Biochemist: The target is an Hpt domain-containing protein from Rhodobacterales: MIDWDRVTRLRDDVGEDAFAEVKDMFVVETERVLSQFAAGGSGQWEEDFHSLKSSALNMGFEEVARLCQDAELRARTGAAGPADAAAVTASFKASMAAFEQGLAP

The starting nanobody, numbered sequentially along its chain, is: QLQLVESGGGLVQAGGSMRLSCAASRNGGIFFMGWHRQAPGKQRELVAKIHVPERSPADSVKGRFTISRDNTKNTVYLQMNSLKVEDTAVYYCAALTFSDFAIYWGQGTQVTVSS

Backbone model:
Amino acid sequence: MIDWDRVTRLRDDVGEDAFAEVKDMFVVETERVLSQFAAGGSGQWEEDFHSLKSSALNMGFEEVARLCQDAELRARTGAAGPADAAAVTASFKASMAAFEQGLAP
Amino acid sequence: QLQLVESGGGLVQAGGSMRLSCAASRNGGIFFMGWHRQAPGKQRELVAKIHVPERSPADSVKGRFTISRDNTKNTVYLQMNSLKVEDTAVYYCAALTFSDFAIYWGQGTQVTVSS
Repeated sequence: MIDWDRVTRLRDDVGEDAFAEVKDMFVVETERVLSQFAAGGSGQWEEDFHSLKSSALNMGFEEVARLCQDAELRARTGAAGPADAAAVTASFKASMAAFEQGLAP
Repeated sequence: QLQLVESGGGLVQAGGSMRLSCAASRNGGIFFMGWHRQAPGKQRELVAKIHVPERSPADSVKGRFTISRDNTKNTVYLQMNSLKVEDTAVYYCAALTFSDFAIYWGQGTQVTVSS
């Protein structure tokens, strides 16, 4: 679900206070994309899943990234749709809960 | 792709000062920039960081070093004062981007402080 080695490396590279801001920005941008999915998509399913995959990988959201990879591949053949978006949204919510629990002191 | 180019390193006498520069290939998409250093046989360590655009004060972990930014030139500076032999290291510029939340590194610039 979460790649904690990746999260730790990111925190070390940017420092603790900056990491909190990076996390907040990631949440804002991810929720923006997920809201577009809920509204029927942007018409650019492949690009949207690809972009979210990249951000999720770098933030250590490995399950979200895997689901985005699968959805990106389906989008290339026109097979991606609301079910893929729902799966990614559900994974993001669960992953955020795990992420916040793992960060709690 | 974001490219970072460090400059300004070289040889300096102990007690002297030196200013490092880091030029980014793009102005947009950068969340913050920082400087790390790595002495031979040592782990890389954070020296200073600054937000781009500015959202909080610049932060240096070394009191003799000051980080600053020129918003018009995509350039961040590290001013190093009262240099000591133990400051000898390769100094790396780093940046984190908004678009993919990735860390980008420069190739490094050598700073050598002679006694």

Structural biologist: All the structures and binding effects here are computed predictions rather than measurements.

Biochemist: Does V52L improve or worsen binding to the target?

Structural biologist: It improves predicted binding, so this variant becomes the running best. Neither valine nor leucine at this CDR2 position keeps steady contact with the target. Elsewhere, binder His36, His51 and Pro53 gain packing against target Asp13, Ala18 and Glu21, respectively, while binder Phe98 leaves target Met25. The benefit may be indirect, through how the nanobody sits.

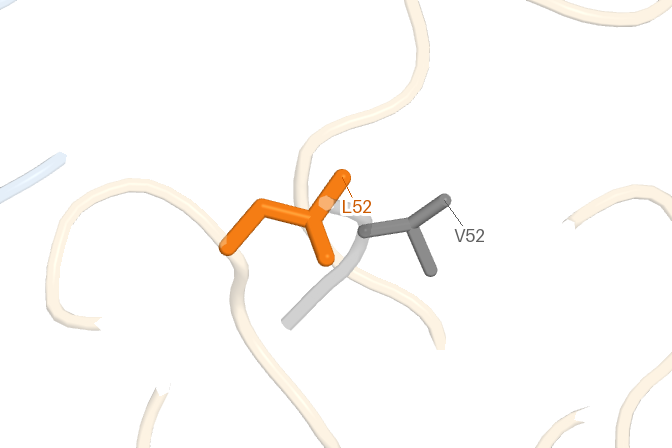
V52L, with the old binder overlaid on the new pose, shows the old side chain in gray and the new in orange, with no target residues (blue in other close-ups) near enough to draw. These views use one predicted model apiece and draw its polar contacts as dashes; the text follows the consensus of the predictions, so the two can differ.

Biochemist: Quick check on D100V: gain, loss, or wash?

Structural biologist: A large predicted loss. This CDR3 position keeps its backbone hydrogen bond to target Asn58, and valine adds packing against target Ser54, so its contacts don't explain the drop. Perhaps a beta-branched residue suits the loop's shape poorly.

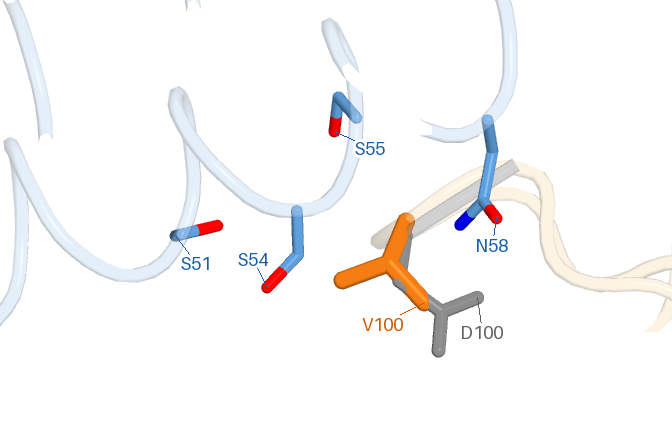
D100V beside target Ser51, Ser54, Ser55 and Asn58.

Biochemist: Does T97E give the target a stronger partner than the running best?

Structural biologist: No, an equivalent one in the predictions, so Thr97 stays. Neither side chain at this CDR3 position touches the target consistently, which may be why the added charge matters little.

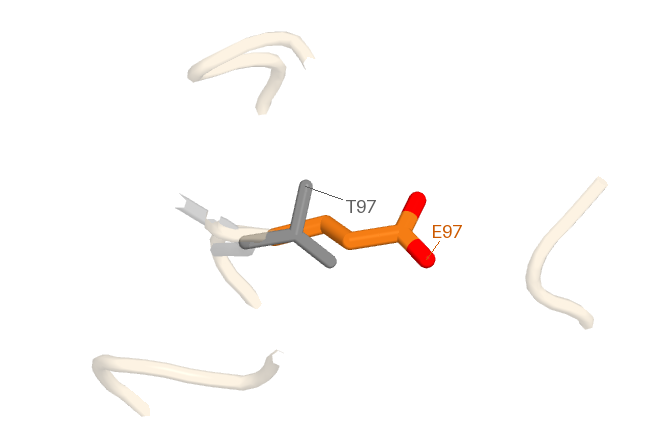
T97E, with no target residue close enough to draw.

Biochemist: What's the binding verdict on A102V?

Structural biologist: Unfavorable: much weaker predicted binding. Ala102 in CDR3 only grazes target Asn58, yet with valine the nanobody has no reliable placement. There may be little room for a larger side chain here.

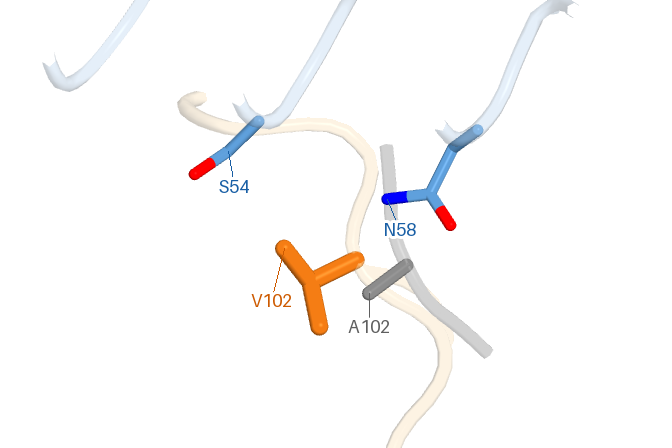
A102V near target Ser54 and Asn58.

Biochemist: Can you tell me whether I103N improves or worsens binding to the target?

Structural biologist: It worsens it sharply, as modelled. Ile103 in CDR3 rests against target Asp13, and with asparagine no convincing complex emerges. A polar amide probably cannot replace the packing of a hydrocarbon side chain.

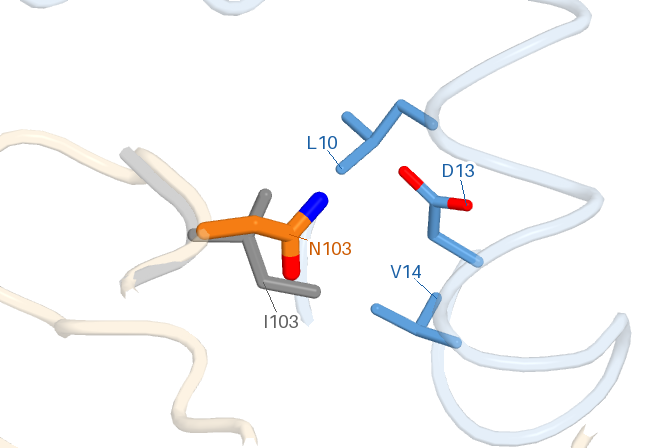
I103N, overlaid on the earlier design's pose, with target Leu10, Asp13 and Val14.

Biochemist: Is A102S a gain, a loss, or a wash?

Structural biologist: A large computed loss. Serine adds only a hydroxyl to the alanine beside target Asn58, yet the binding pose becomes uncertain. Since polar and nonpolar replacements both suffer, size looks like the problem.

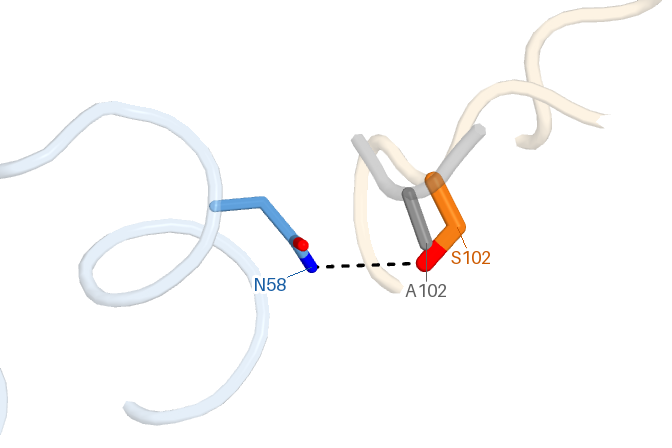
A102S next to target Asn58.

Biochemist: Would K49Y make a stronger partner than the running best?

Structural biologist: No, a weaker one is predicted. Lys49 in CDR2 forms a salt bridge with target Asp17. Tyrosine hydrogen-bonds to that aspartate and lies against target Ala18, but these contacts apparently don't make up for losing a positive charge beside an acidic patch.

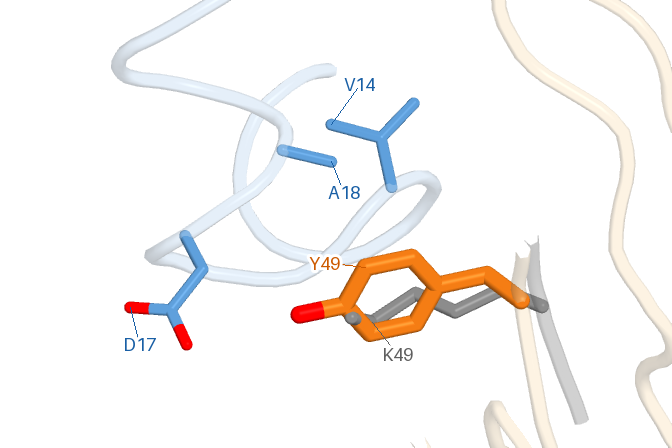
K49Y with target Val14, Asp17 and Ala18.

Biochemist: What's the verdict on F101Y?

Structural biologist: Indifferent: no real change in expected binding, so Phe101 stays. This CDR3 ring nestles among target Val22, Met25, Phe26, Ser55 and Met59, a largely hydrophobic group. Tyrosine keeps those contacts and adds a hydrogen bond to the backbone of target Met25, which may only repay the cost of taking its hydroxyl out of water.

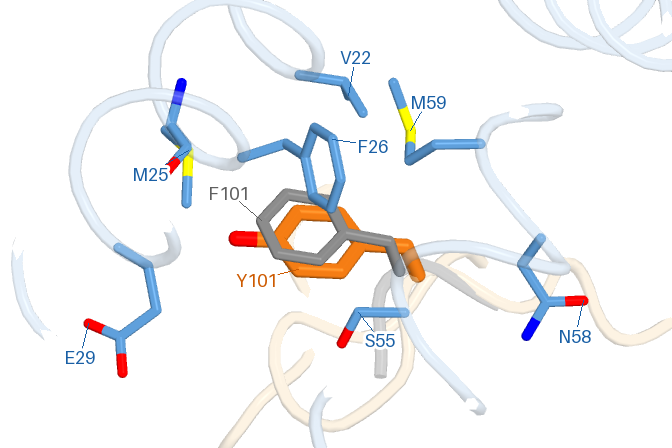
F101Y among target Val22, Met25, Phe26, Ser55 and Met59.

Biochemist: Does F101I improve or worsen binding?

Structural biologist: It worsens predicted binding greatly, leaving no dependable pose. Isoleucine is hydrophobic too, but shorter and branched. Since tyrosine is tolerated, the pocket around target Met25 and Phe26 seems to need a large, flat ring.

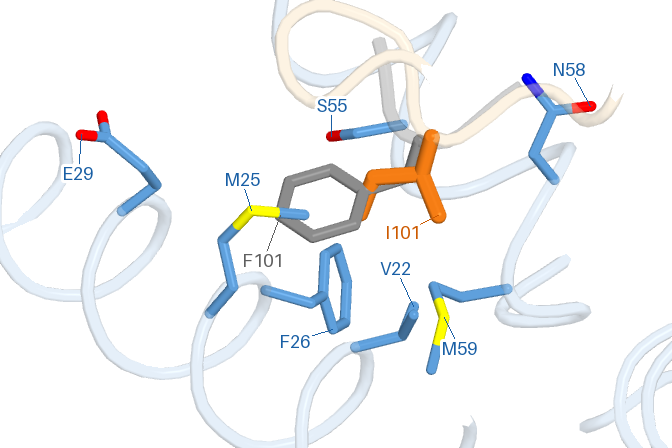
F101I with target Val22, Met25, Phe26, Ser55 and Met59.

Biochemist: And F31I: gain, loss, or wash?

Structural biologist: A predicted loss. Phe31 in CDR1 spans Glu21, Val22 and Met25 on a target helix, whereas isoleucine reaches only Met25. Binder His36 and His51 also lose their packing against target Asp13 and Ala18, so the ring may help seat the surrounding interface.

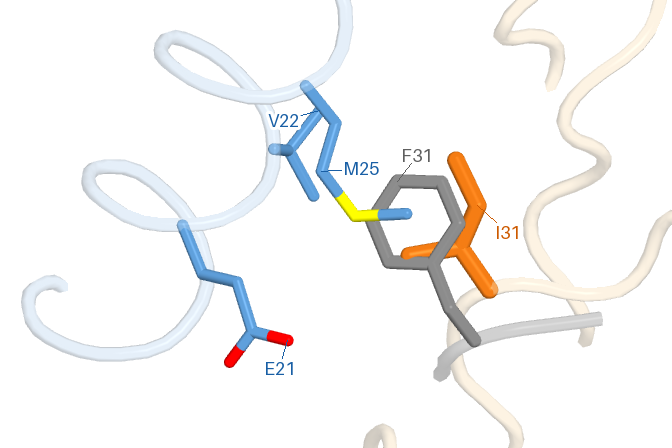
F31I beside target Glu21, Val22 and Met25.

Biochemist: Does the target get a stronger partner with F32L?

Structural biologist: No, a weaker one, as computed. Phe32 in CDR1 covers target Val14 and Ala18. Leucine still touches both, though binder His51 loses contact with that alanine. The smaller side chain probably fills this nonpolar patch less completely.

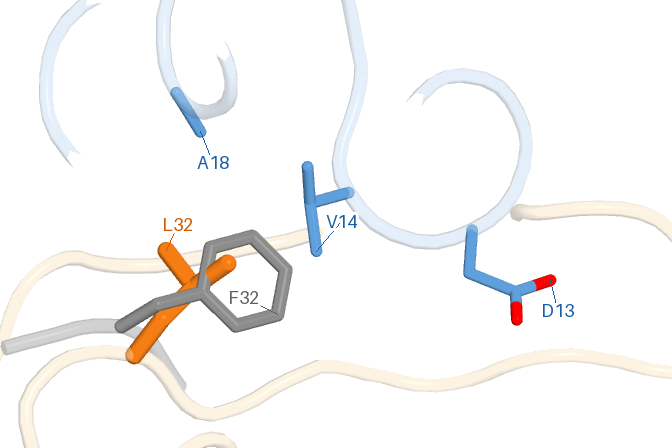
F32L near target Asp13, Val14 and Ala18.

Biochemist: What's the binding verdict on F32M?

Structural biologist: Strongly unfavorable in the predictions. With methionine replacing the ring over target Val14 and Ala18, the nanobody can't be placed with confidence. A flexible chain may be a poor substitute for a broad, rigid surface, even though both are hydrophobic.

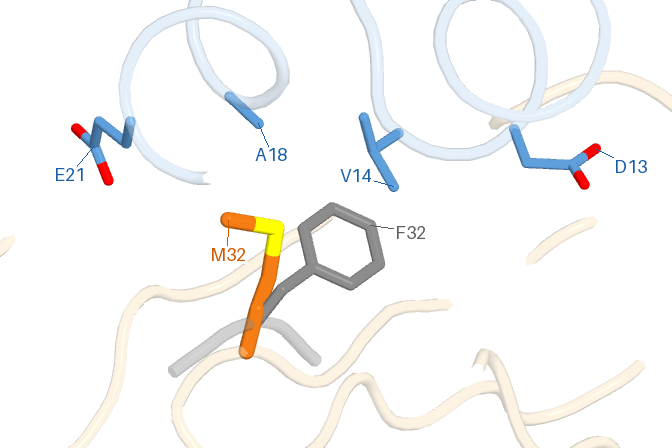
F32M with target Asp13, Val14, Ala18 and Glu21.

Biochemist: Does the F31L swap improve or worsen binding?

Structural biologist: It worsens modelled binding. Leucine holds on to target Val22 and Met25 but misses Glu21. Both aliphatic replacements give up that contact, suggesting that the reach of phenylalanine along the helix matters.

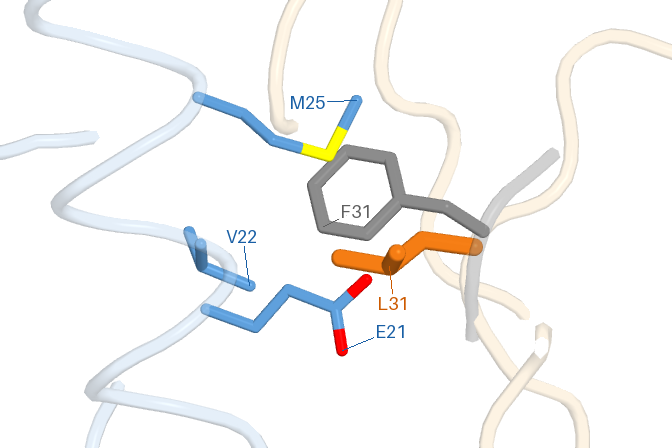
F31L alongside target Glu21, Val22 and Met25.

Biochemist: Quick check on A102G: gain, loss, or wash?

Structural biologist: A predicted gain, and it joins V52L in the running best. Glycine, like alanine, only brushes target Asn58. Binder Phe98 regains target Met25, and binder Glu54 no longer sits near the like charge of target Glu21, but both changes also occur in the neutral variants T97E and F101Y. More plausibly, removing the methyl relieves crowding or lets CDR3 bend more comfortably.

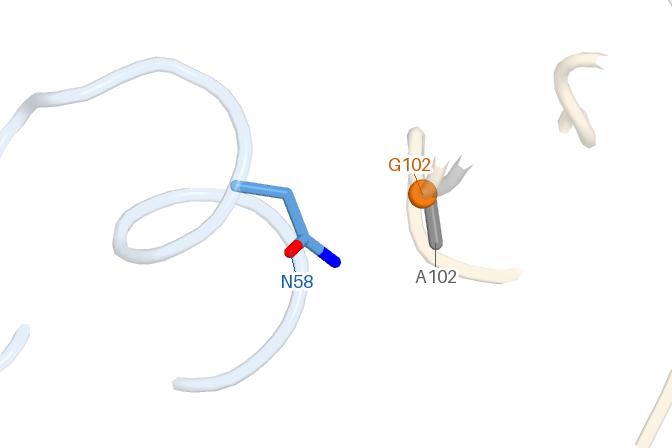
A102G beside target Asn58.

Biochemist: Does G102T give the target a stronger partner than that running best?

Structural biologist: No, a far weaker one is expected. The light touch on target Asn58 gives way to an unresolved binding pose. As with valine and serine, the likely trouble is bulk where the loop favors none.

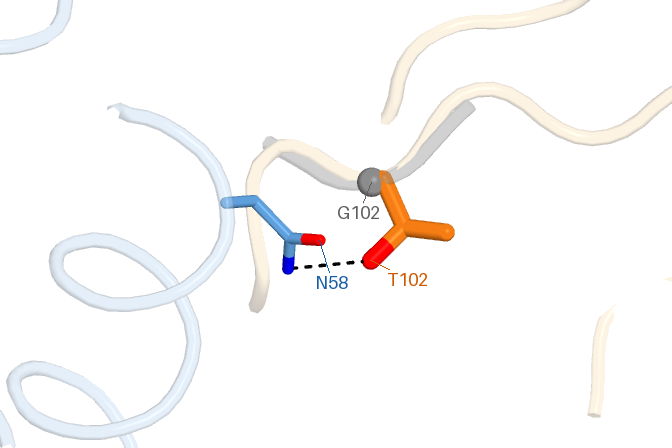
G102T near target Asn58.

Biochemist: What's the verdict on F98H?

Structural biologist: Indifferent: predicted binding is about the same, and Phe98 stays. Either ring at this CDR3 position leans on target Met25, so this contact seems to tolerate a smaller, more polar partner.

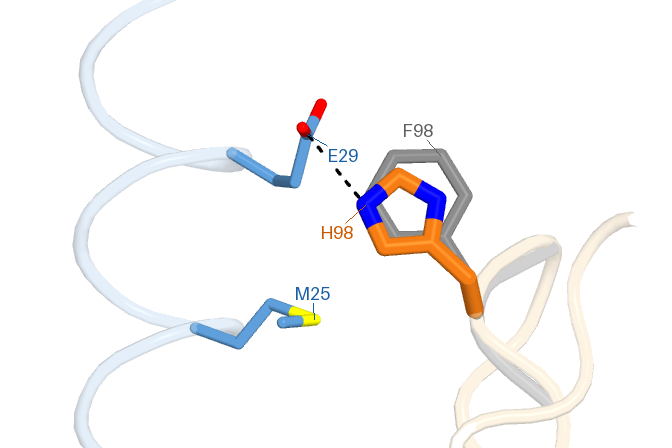
F98H with target Met25 and Glu29.

Biochemist: Can you tell me whether I103L improves or worsens binding?

Structural biologist: It improves predicted binding, and the swap is carried into the running best. Where isoleucine meets only target Asp13, leucine also reaches target Val14. The two are the same size, so moving the branch farther from the backbone probably improves the fit against that helix.

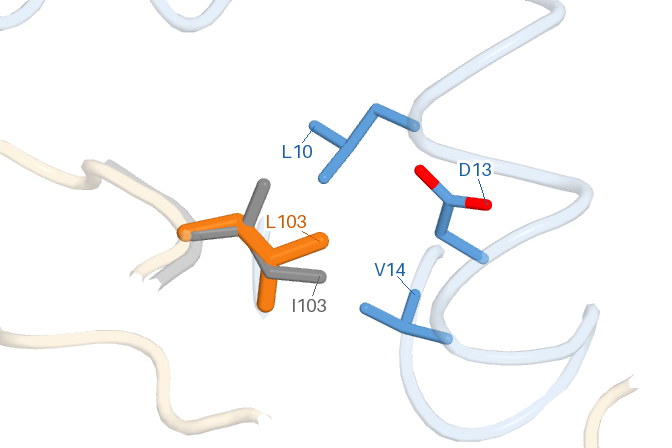
I103L beside target Leu10, Asp13 and Val14.

Biochemist: Is F32V a gain, a loss, or a wash?

Structural biologist: A large modelled loss. The packing against target Val14 and Ala18 disappears, and valine makes no lasting contact in its place. It seems too short to cross the gap that phenylalanine fills.

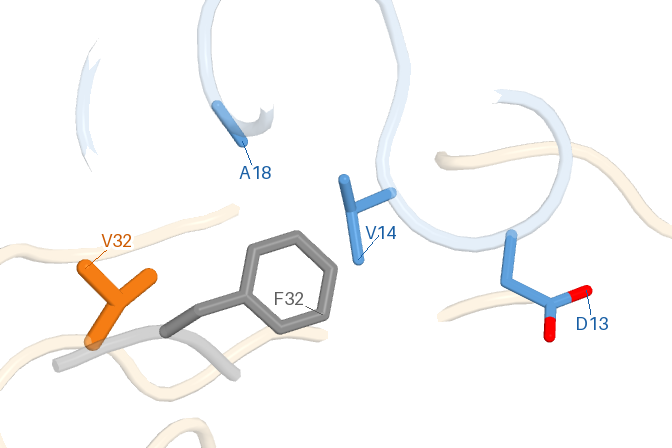
F32V with target Asp13, Val14 and Ala18.

Biochemist: Would L103H make a stronger partner than the running best?

Structural biologist: No, a much weaker one in the predictions. Leucine fits against target Asp13 and Val14, while histidine yields no trustworthy pose. Together with the asparagine variant, this suggests the position needs nonpolar packing despite the nearby aspartate.

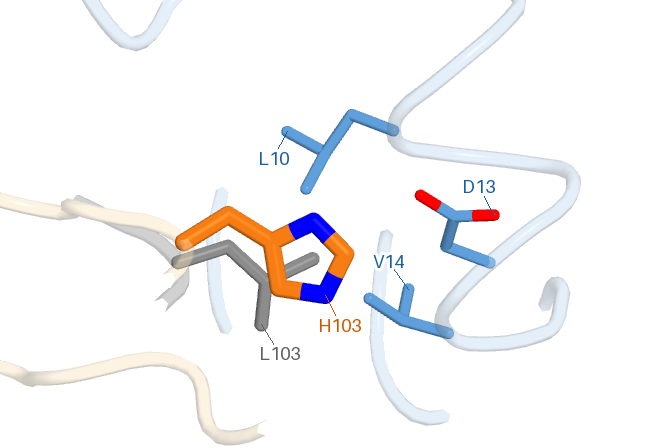
L103H near target Leu10, Asp13 and Val14.

Biochemist: Which design comes out best overall?

Structural biologist: The one carrying V52L, A102G and I103L. It is predicted to bind far better than the start, with moderate confidence in the modelled interface. Its sequence is: QLQLVESGGGLVQAGGSMRLSCAASRNGGIFFMGWHRQAPGKQRELVAKIHLPERSPADSVKGRFTISRDNTKNTVYLQMNSLKVEDTAVYYCAALTFSDFGLYWGQGTQVTVSS

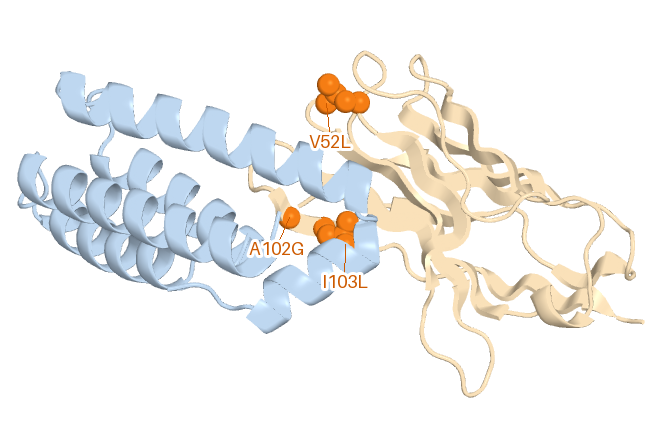
The whole final complex, with the target in pale blue, the binder in pale orange and the side chains changed by V52L, A102G and I103L as orange spheres.

Biochemist: So what does this target want from a binder?

Structural biologist: The predictions favor aromatic rings against its helices: binder Phe31 across target Glu21, Val22 and Met25, binder Phe32 over target Val14 and Ala18, and phenylalanine or tyrosine at binder position 101, in the pocket that includes target Phe26 and Met59. They also favor binder Leu103 against target Asp13 and Val14, and the positive charge of binder Lys49 opposite target Asp17. The framework adds contacts around target Asp13, including a salt bridge from binder Arg44, though no swap tests them.

Loop shape seems to count too. In the binder, Gly102 and Leu52 are favored despite little or no direct contact, and Asp100 is preferred over valine, while Glu97 and His98 are tolerated. The predictions argue against aliphatic replacements for the rings at 31, 32 and 101, polar residues at 103, giving up the salt bridge at 49, and added bulk at 102.